Nanobody variants against UPF0303 protein N865_04600

The surface covered by the nanobody was a mostly helical patch on UPF0303 protein N865_04600, from Actinomycetota. Two stretches far apart in sequence supplied most of it, placing alanines and leucines alongside charged and polar side chains.

The target sequence, which may be one domain of the protein: MSGRDVLDELVAQEERLVFDRFDEDTAWELGVALREAARSAGLPIAISIRRNRQRLFHAALPGSSADNEGWLARKSAVVDRYGQSSLRVGEQFRVDGKSFEADSRLDPAVFAAHGGAFPILLRGTGCIGTVAVSGLPQREDHRLVVETLEAFLAARA

The starting nanobody (VHH): QVQLVESGGGLVQAGGSLRLSCAASGRLADSLTIGWFRQAPGKEREIVGAIKWKDGSTYYADSVRGRVTISRDYAQNTVYLQMNSLKPEDTAVYYCAAILSFFKPPKITAKSALYWGQGTQVTVSS

A model of the two together, with the target as the first chain:
């Protein structure tokens, strides 16, 4: 799968994984779905859901650490800045023959374009927040979030 | 909301066959695997097998391998469990469950399920 094919899929995810409404109860239910999925498989992740930079959900599973908190913050910052998933932002740089760290002009202590954070997209509005996990290889962090969102949104339709 | 409803349970004699259905009330997400589980009296729910919704690939637990087949009708949002050569120890309530395809079959347990059907009783007489 070429880098452009990967980007096309990442764009398509953001076109389809869109909420009609998103409130504090939604954040709780989504966070619980992520936590239960990860717990059943013994995944050592931390989870953060934020809306307009307000924390609405956080959980840490066994095997995660304070280092994961830093990754959650830096990946979420990329989503807040670009309105796109942190994997998509990083992949765009790589397809262009660049690196986010060298070429974005953003402080790597604050931003990491590493998979695992996805925009909370509200139909008619756009990105209002982030859902993020940290603790797996970046593409697996991303996949866990996306697959959970797909199932979550389908079940609530 | 999408709901799963099992049907096709009943009483059958040992050596017989039975086909269970798991119908979804709406479109199932392509990111799902549908698992069949069973729970005998006094036991925990155990996996029988699973099918990836998108591509139809299947997994079967060793205890039933060779005697069951799982299939799906993508257009009708329905999954089937065909059981053959039934034994009295197959007596249980059978459930279908929606599971993220992220989880690989060897690690799928009852805790992997996002949501469940109500169950259908299968009784195999001697």
């Amino acid at each position: 799968m070429s880098g452009r094919d990967v980007l096309d899929e990442l764009v398509a995810q953001e076109e389809r994984l869109v909420f009609d409404r998103f409130d504090e109860d939604t954040a709780w239910e989504l966070g619980v779905a992520l936590r239960e999925a990860a717990r059943s498989a013994g995944l050592p992740i931390a989870i953060s859901i934020r809306r307009n930079r307000q924390r609405l959900f956080h959980a840490a599973l066994p095997g995660s650490s304070a280092d994961n908190e830093g990754w959650l913050a830096r990946k979420s910052a990329v989503v807040d800045r670009y309105g796109q998933s942190s994997l998509r932002v990083g992949e765009q740089f790589r397809v262009d023959g660049k690196s986010f760290e060298a070429d974005s002009r953003l402080d790597p202590a604050v931003f990491a374009a590493h998979g695992g954070a996805f925009p909370i997209l509200l139909r008619g509005t756009g990105c209002i927040g982030t859902v993020a996990v940290s603790g797996l290889p970046q593409r697996e962090d991303h996949r866990l979030v996306v697959e959970t969102l797909e199932a979550f949104l389908a079940a609530r339709a | 909301q999408v709901q799963l409803v099992e049907s096709g349970g009943g009483l059958v004699q040992a050596g017989g066959s039975l086909r269970l259905s798991c119908a979804a009330s709406g479109r199932l997400a392509d990111s799902l695997t549908i698992g069949w589980f069973r729970q005998a009296p006094g036991k925990e729910r155990e996996i029988v097998g699973a099918i990836k919704w998108k591509d139809g690939s299947t997994y079967y637990a060793d205890s039933v391998r060779g005697r069951v087949t799982i299939s799906r009708d993508y257009a009708q949002n329905t999954v089937y469990l065909q059981m053959n050569s039934l034994k009295p120890e197959d007596t249980a309530v059978y459930y279908c469950a929606a599971i993220l395809s992220f989880f690989k079959p060897p690690k799928i347990t009852a805790k992997s399920a996002l949501y469940w059907g109500q169950g259908t009783q299968v009784t195999v007489s001697s």

Nothing was measured: all structures were predicted, and each outcome came from comparing one computed interface with another. Numbering ran sequentially along each chain, without an antibody scheme. A script made each mutant from the best design so far, called the incumbent. Residues below belong to the nanobody unless assigned to the target.

The first mutant combined S101Q and F102Y in CDR3. S101 had made a backbone hydrogen bond to target R143. F102 had rested against target L43, L136, E140, R143 and L144, with a backbone hydrogen bond to target E147. The pair ranked worse than the starting design and was dropped. The mutant could not be placed reliably on the target. A hydroxyl may have been unwelcome among the leucines, though the longer glutamine could also have been responsible.

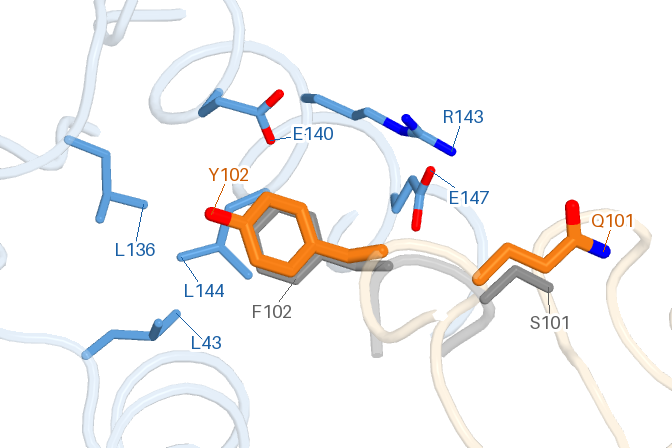
F102Y and S101Q near target L43, L136, R143 and L144, with old side chains in gray, new ones in orange and target residues in blue. Only one of the repeated predictions is pictured each time, with dashes for its possible hydrogen bonds; the discussion ignores those that don't recur across predictions.

L28I and D30N in CDR1 were tried with K111E in CDR3. Neither L28 nor D30 had held a steady contact, while K111 had leaned on target S40. This mutant came out ahead in the prediction and became the incumbent. E111 made a backbone hydrogen bond to target S40, N30 grazed target E150, and I28 still had no steady partner. Two unchanged residues also gained contacts, A29 with target E150 and L32 with target A151. Removing a negative charge at position 30 may have let CDR1 settle against an acidic stretch of helix, but none of the changes was tested alone.

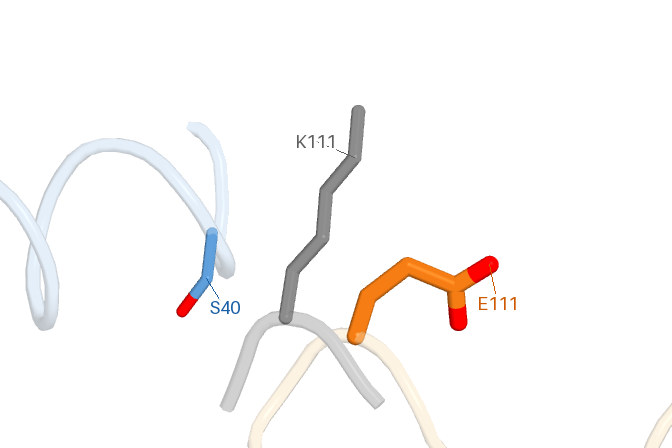
K111E beside target S40.

Next came R27K in CDR1 and F103Y in CDR3. R27 had only brushed target A154, and F103 had lain against target A41. The mutant was predicted to bind far worse, so the incumbent stayed. No dependable binding arrangement emerged. An alanine methyl group offers a tyrosine hydroxyl no hydrogen-bonding partner, which may have mattered, although the effect could not be separated from that of R27K.

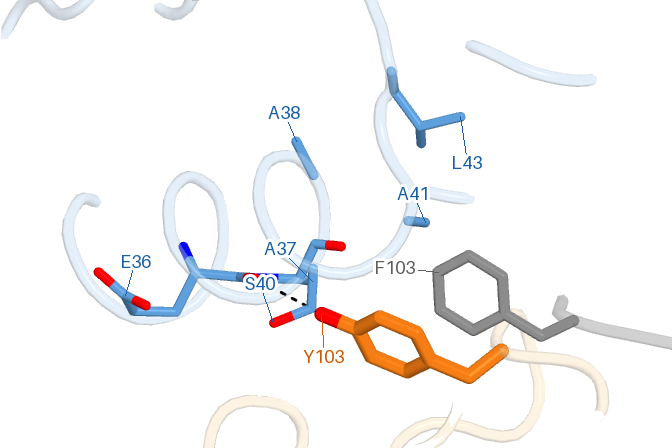
F103Y with target A37, S40, A41 and L43.

S31N and L32I changed neighbors in CDR1. S31 had hydrogen-bonded to the backbone of target E147 while fitting against target E147 and E150, and L32 had covered target A151. In silico the mutant underperformed by a wide margin and was set aside. Its position on the target was uncertain. Serine can bring a hydroxyl close to a helix backbone with very little bulk, so asparagine may have been too large. Isoleucine, which branches nearer the backbone than leucine, may also have disturbed the loop.

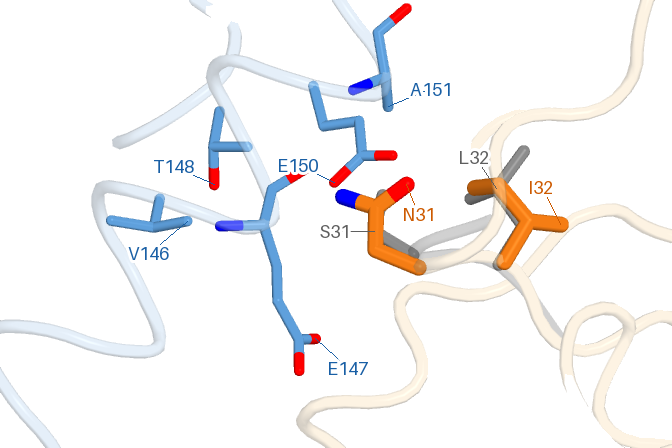
S31N and L32I laid onto the earlier design's pose, near target E147, E150 and A151.

Another mutant joined A29I and S31V in CDR1 to L100A in CDR3. A29 had touched target E150, S31 had supplied its hydrogen bond to the target E147 backbone, and L100 had pressed against that same glutamate. It ranked far worse and was discarded. With no trustworthy complex to inspect, the causes could only be inferred: valine lacked the serine hydroxyl, isoleucine added bulk where alanine had fitted, and alanine removed most of the leucine's packing surface.

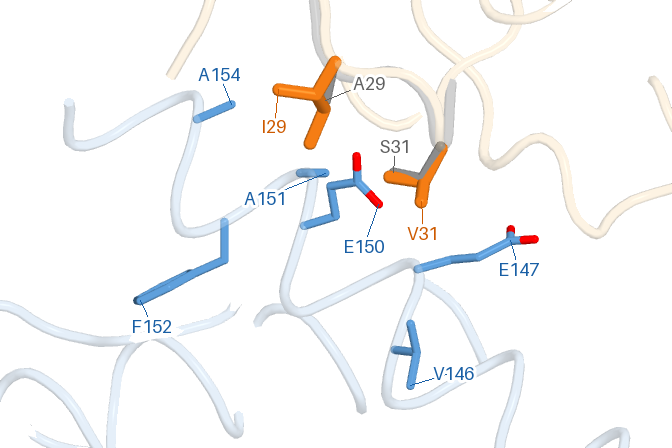
S31V and A29I overlaid on the earlier design's pose, beside target E147, E150, A151 and A154.

R27Y in CDR1 and L114F in CDR3 put aromatic rings at two lightly engaged positions. R27 had just reached target A154, and L114 had just reached target A37. The prediction put this mutant far behind the incumbent, which remained in place. Its docking was unresolved. Either rigid ring might have crowded the interface or reshaped its own loop.

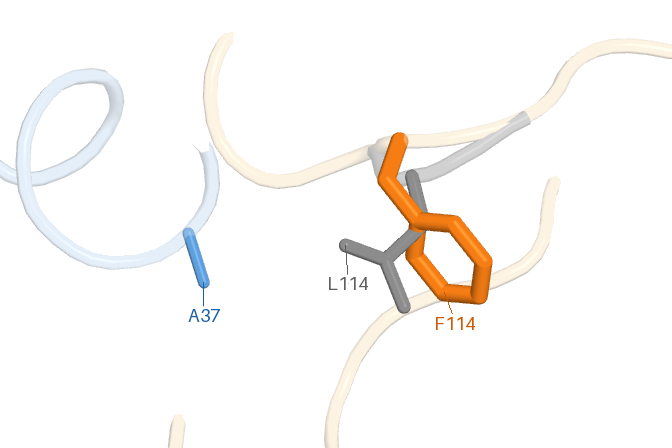
L114F laid onto the earlier design's pose, with target A37.

S112N was a single change in CDR3, at a serine that had skimmed target S40. Predicted binding was far worse, and the change was not kept. The nanobody no longer had a well-defined placement. So faint an original contact did not explain so large a loss; perhaps the small serine helped the loop hold its shape.

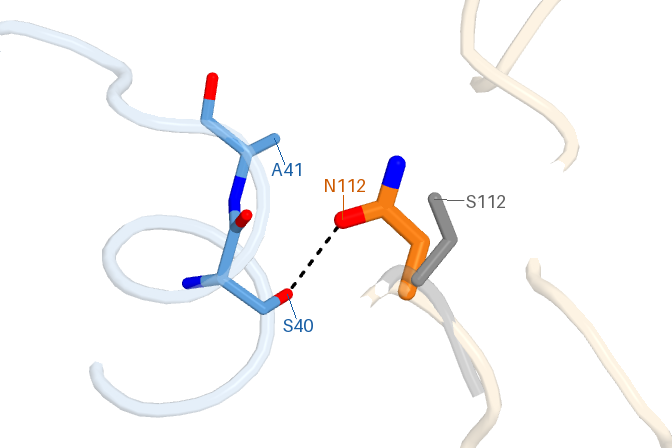
S112N next to target S40 and A41.

S31Q was then paired with L32I. In the incumbent, S31 had sat against target E147 and E150, bonding to the backbone of the former, and L32 had met target A151. The mutant came out far behind in the prediction and was dropped. It gave no reliable contacts. Both amides tried at position 31 had now fared poorly, consistent with limited room there, but both mutants also carried L32I, which could have accounted for either result.

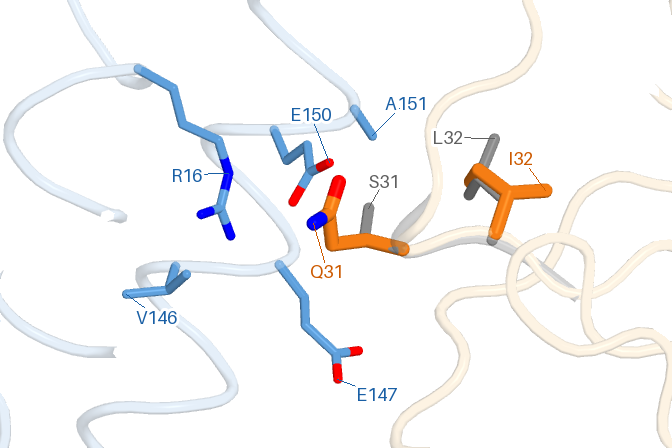
S31Q and L32I superimposed on the earlier design's pose, near target E147, E150 and A151.

L114M altered only the CDR3 leucine that had made glancing contact with target A37. It outperformed the incumbent in silico by a large margin and was carried forward with L28I, D30N and K111E. M114 packed against target A151, the alanine also contacted by L32. Methionine is nonpolar like leucine, but longer and unbranched, and it probably reached a surface that leucine could not. Flexibility would also fit the poor showing of the mutant with rigid phenylalanine here, although that one had included R27Y.

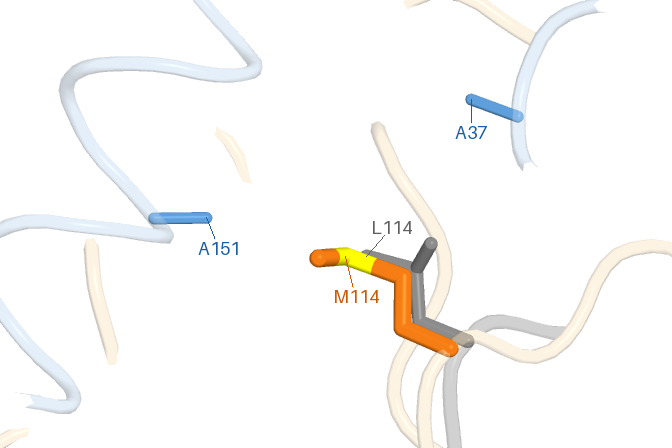
L114M with target A37 and A151.

R27K and N30S in CDR1 were combined with K104Y in CDR3. R27 and N30 had lightly touched target A154 and E150, respectively, while K104 had held its positive charge near that of target R143. The combination ranked far worse and was rejected. No convincing complex was predicted, so contacts could not explain the loss. Any relief of charge repulsion was apparently outweighed by the tyrosine itself or by the CDR1 changes.

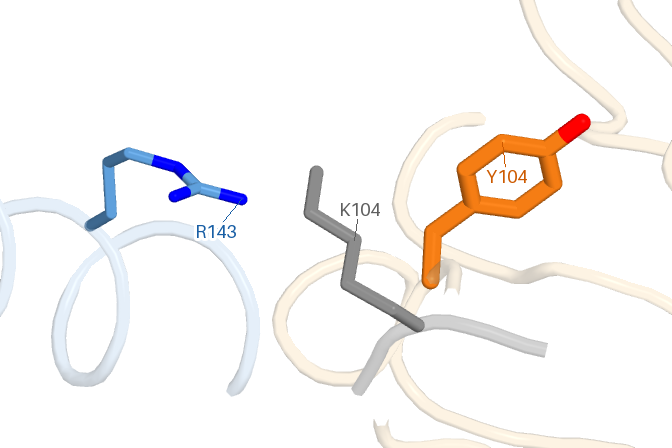
K104Y beside target R143.

The following mutant carried S31Q in CDR1 with L100D and F102H in CDR3. All three original residues had contacted target E147. S31 had also met target E150, and F102 had nestled among target L43, E140, R143 and L144. This design was predicted to bind far worse, leaving the incumbent unchanged. Its placement was unreliable. Aspartate at position 100 would have faced a glutamate of like charge, and histidine would have brought a polar ring to the leucines, so several penalties may have added up.

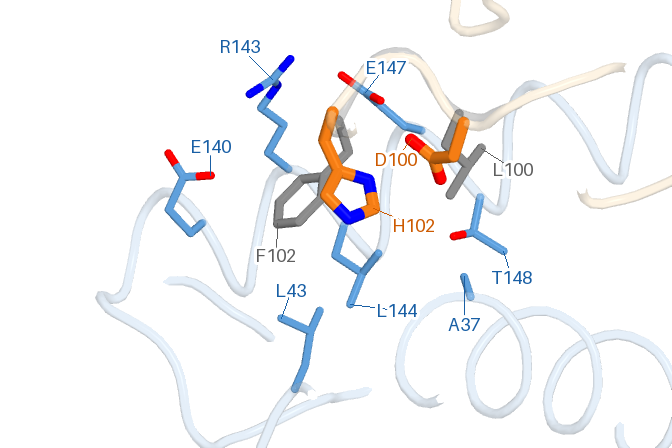
F102H and L100D laid onto the earlier design's pose, with target L43, R143, L144, E147 and T148.

P106S and A110P removed one proline from CDR3 and introduced another. Neither original residue had kept a steady contact with the target. The mutant ranked better and became the incumbent. S106 and P110 likewise had no lasting target partners, but K104 was no longer close to target R143. Since proline restricts the backbone, the pair may have adjusted the loop's shape and eased that repulsion indirectly. Their separate contributions remained unknown.

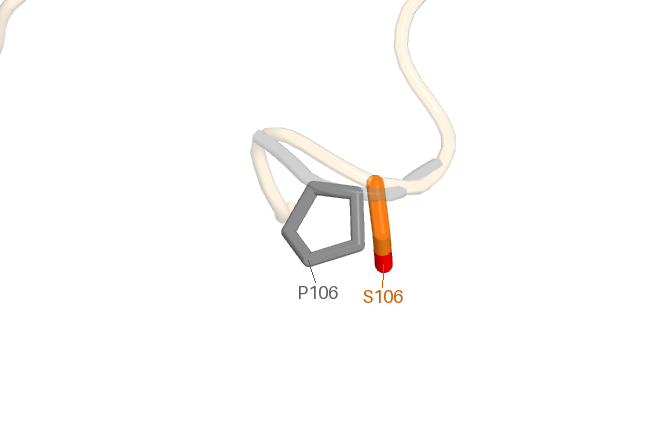
P106S, with no target residue close enough to be drawn.

F102L was tried alone. The phenylalanine had lain against target L43, E140, R143 and L144 and made a backbone hydrogen bond to target E147. The leucine mutant heavily underperformed in silico and was not retained. It found no clear seat on the target. Nonpolar character alone therefore seemed insufficient: a broad, flat ring probably covered the leucines and the carbon portions of the charged side chains more fully.

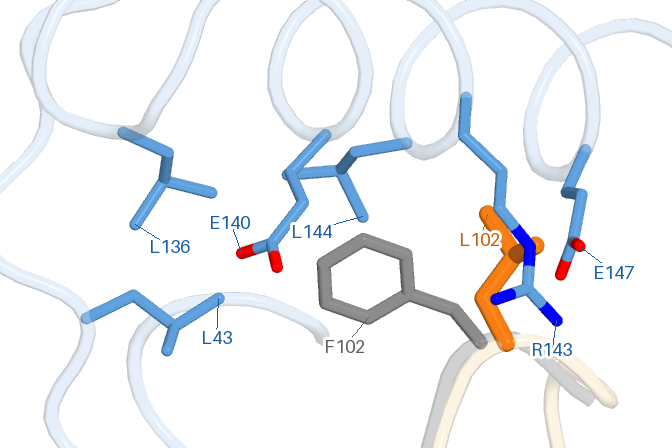
F102L overlaid on the earlier design's pose, among target L43, E140, R143 and L144.

F102Y, now without S101Q, added a hydroxyl to the same ring beside target L43, E140, R143 and L144. It ranked far worse, and phenylalanine stayed. The binding geometry was again uncertain. This time the loss could be assigned to tyrosine, whose hydroxyl may have lacked room or been buried without a partner. Together with F102L, it suggested a need for both the ring's shape and its nonpolar tip.

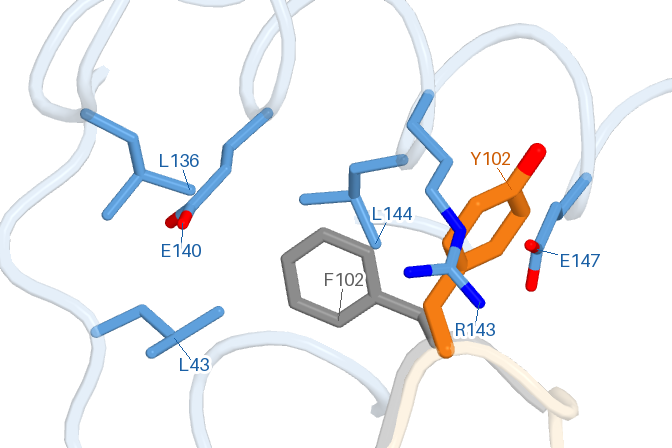
F102Y laid onto the earlier design's pose, among target L43, L136, E140, R143 and L144.

L100Q and F102R came together in CDR3. L100 had rested on target E147 and T148, and F102 had occupied its site by target L43, E140, R143 and L144. In the prediction the pair fell far behind and was discarded. No new contacts could be trusted. Although the target offered nearby glutamates, arginine would also have met leucines and the positive charge of target R143, while glutamine would have made the packing at position 100 more polar.

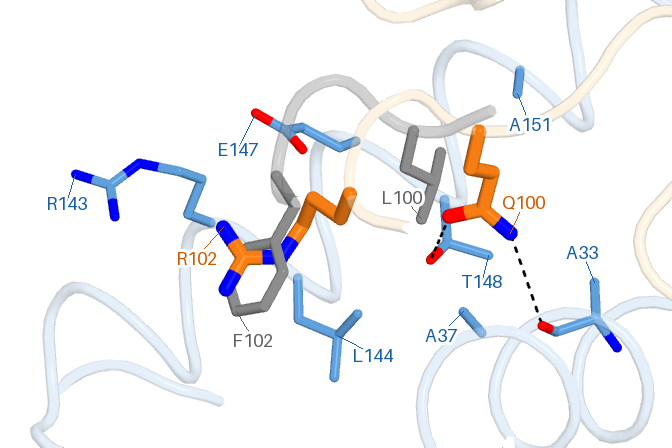
F102R and L100Q near target R143, L144, E147 and T148.

F103H and E111D changed the part of CDR3 facing the target's other helical stretch. F103 had covered target A37 and A41, and E111 had lain against target S40. The mutant was predicted to bind far worse and was not adopted. H103 kept the contact with target A37 but lost target A41, while D111 only grazed target R39 and S40. Both replacements were smaller, and the thinner coverage of this helix was a likely cause, though neither could be blamed alone.

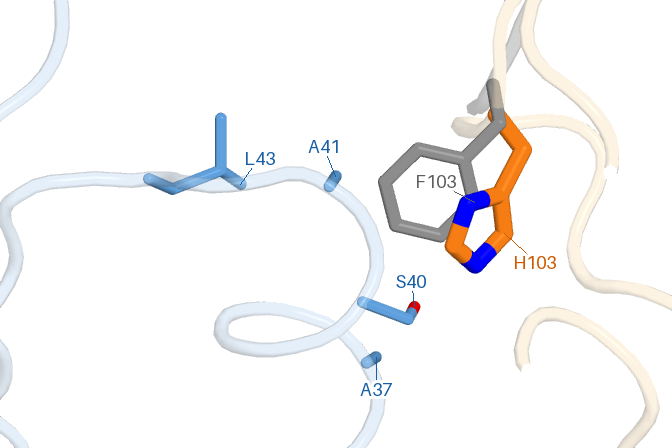
F103H with target A37, S40, A41 and L43.

L32Y in CDR1 was combined with F102Y in CDR3. L32 had touched target A151, and F102 had fitted against target L43, E140, R143 and L144. The mutant ranked far worse, and the incumbent stood. Its orientation on the target was undetermined. F102Y alone had already caused a large loss, so little could be learned about L32Y.

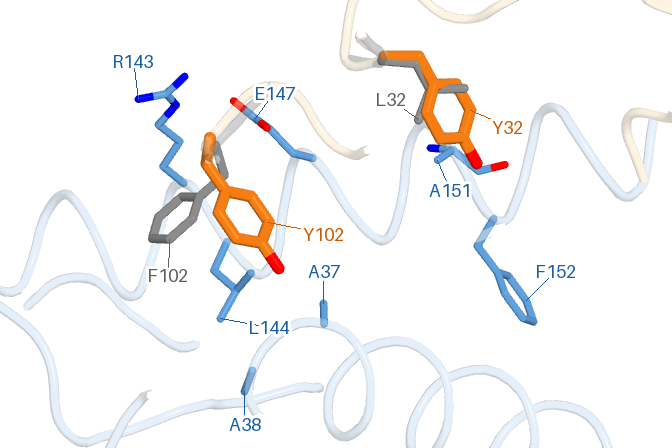
F102Y and L32Y superimposed on the earlier design's pose, near target R143, L144, E147 and A151.

The best design overall carried L28I, D30N, P106S, A110P, K111E and L114M. It was predicted to bind far better than the starting nanobody, and its interface was modelled with confidence.

Its sequence: QVQLVESGGGLVQAGGSLRLSCAASGRIANSLTIGWFRQAPGKEREIVGAIKWKDGSTYYADSVRGRVTISRDYAQNTVYLQMNSLKPEDTAVYYCAAILSFFKPSKITPESAMYWGQGTQVTVSS

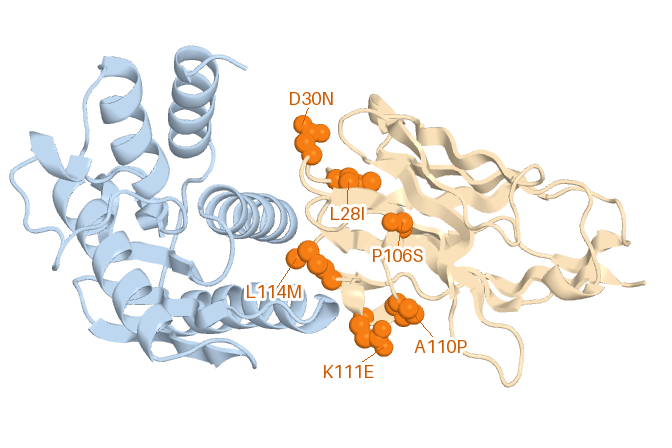
The whole final complex, with the target in pale blue, the nanobody in pale orange and the side chains that differ from the start as orange spheres.

Against this target, the predictions favored a nonpolar CDR3 core, with F102 against target L43, E140, R143 and L144, F103 over target A37 and A41, and L100 on target E147 and T148. Backbone hydrogen bonds tied S101 to target R143 and E147, and F102 to target E147. Single changes gave the firmest evidence, supporting phenylalanine at 102, a flexible methionine at 114 reaching target A151, and serine over asparagine at 112. Preferences elsewhere rested on combined changes. In CDR1 they pointed to a small A29 against target E150, a neutral residue at 30, a compact S31 bonding to the target E147 backbone, and L32 on target A151. In CDR3 they included E111 by target S40 and a loop with S106 and P110, in which K104 lay away from target R143. The predictions disfavored shrinking the ring at 102 or adding a hydroxyl to it and, less certainly, polar or charged replacements at 100, 102 and 103 or extra bulk at 29 and 31.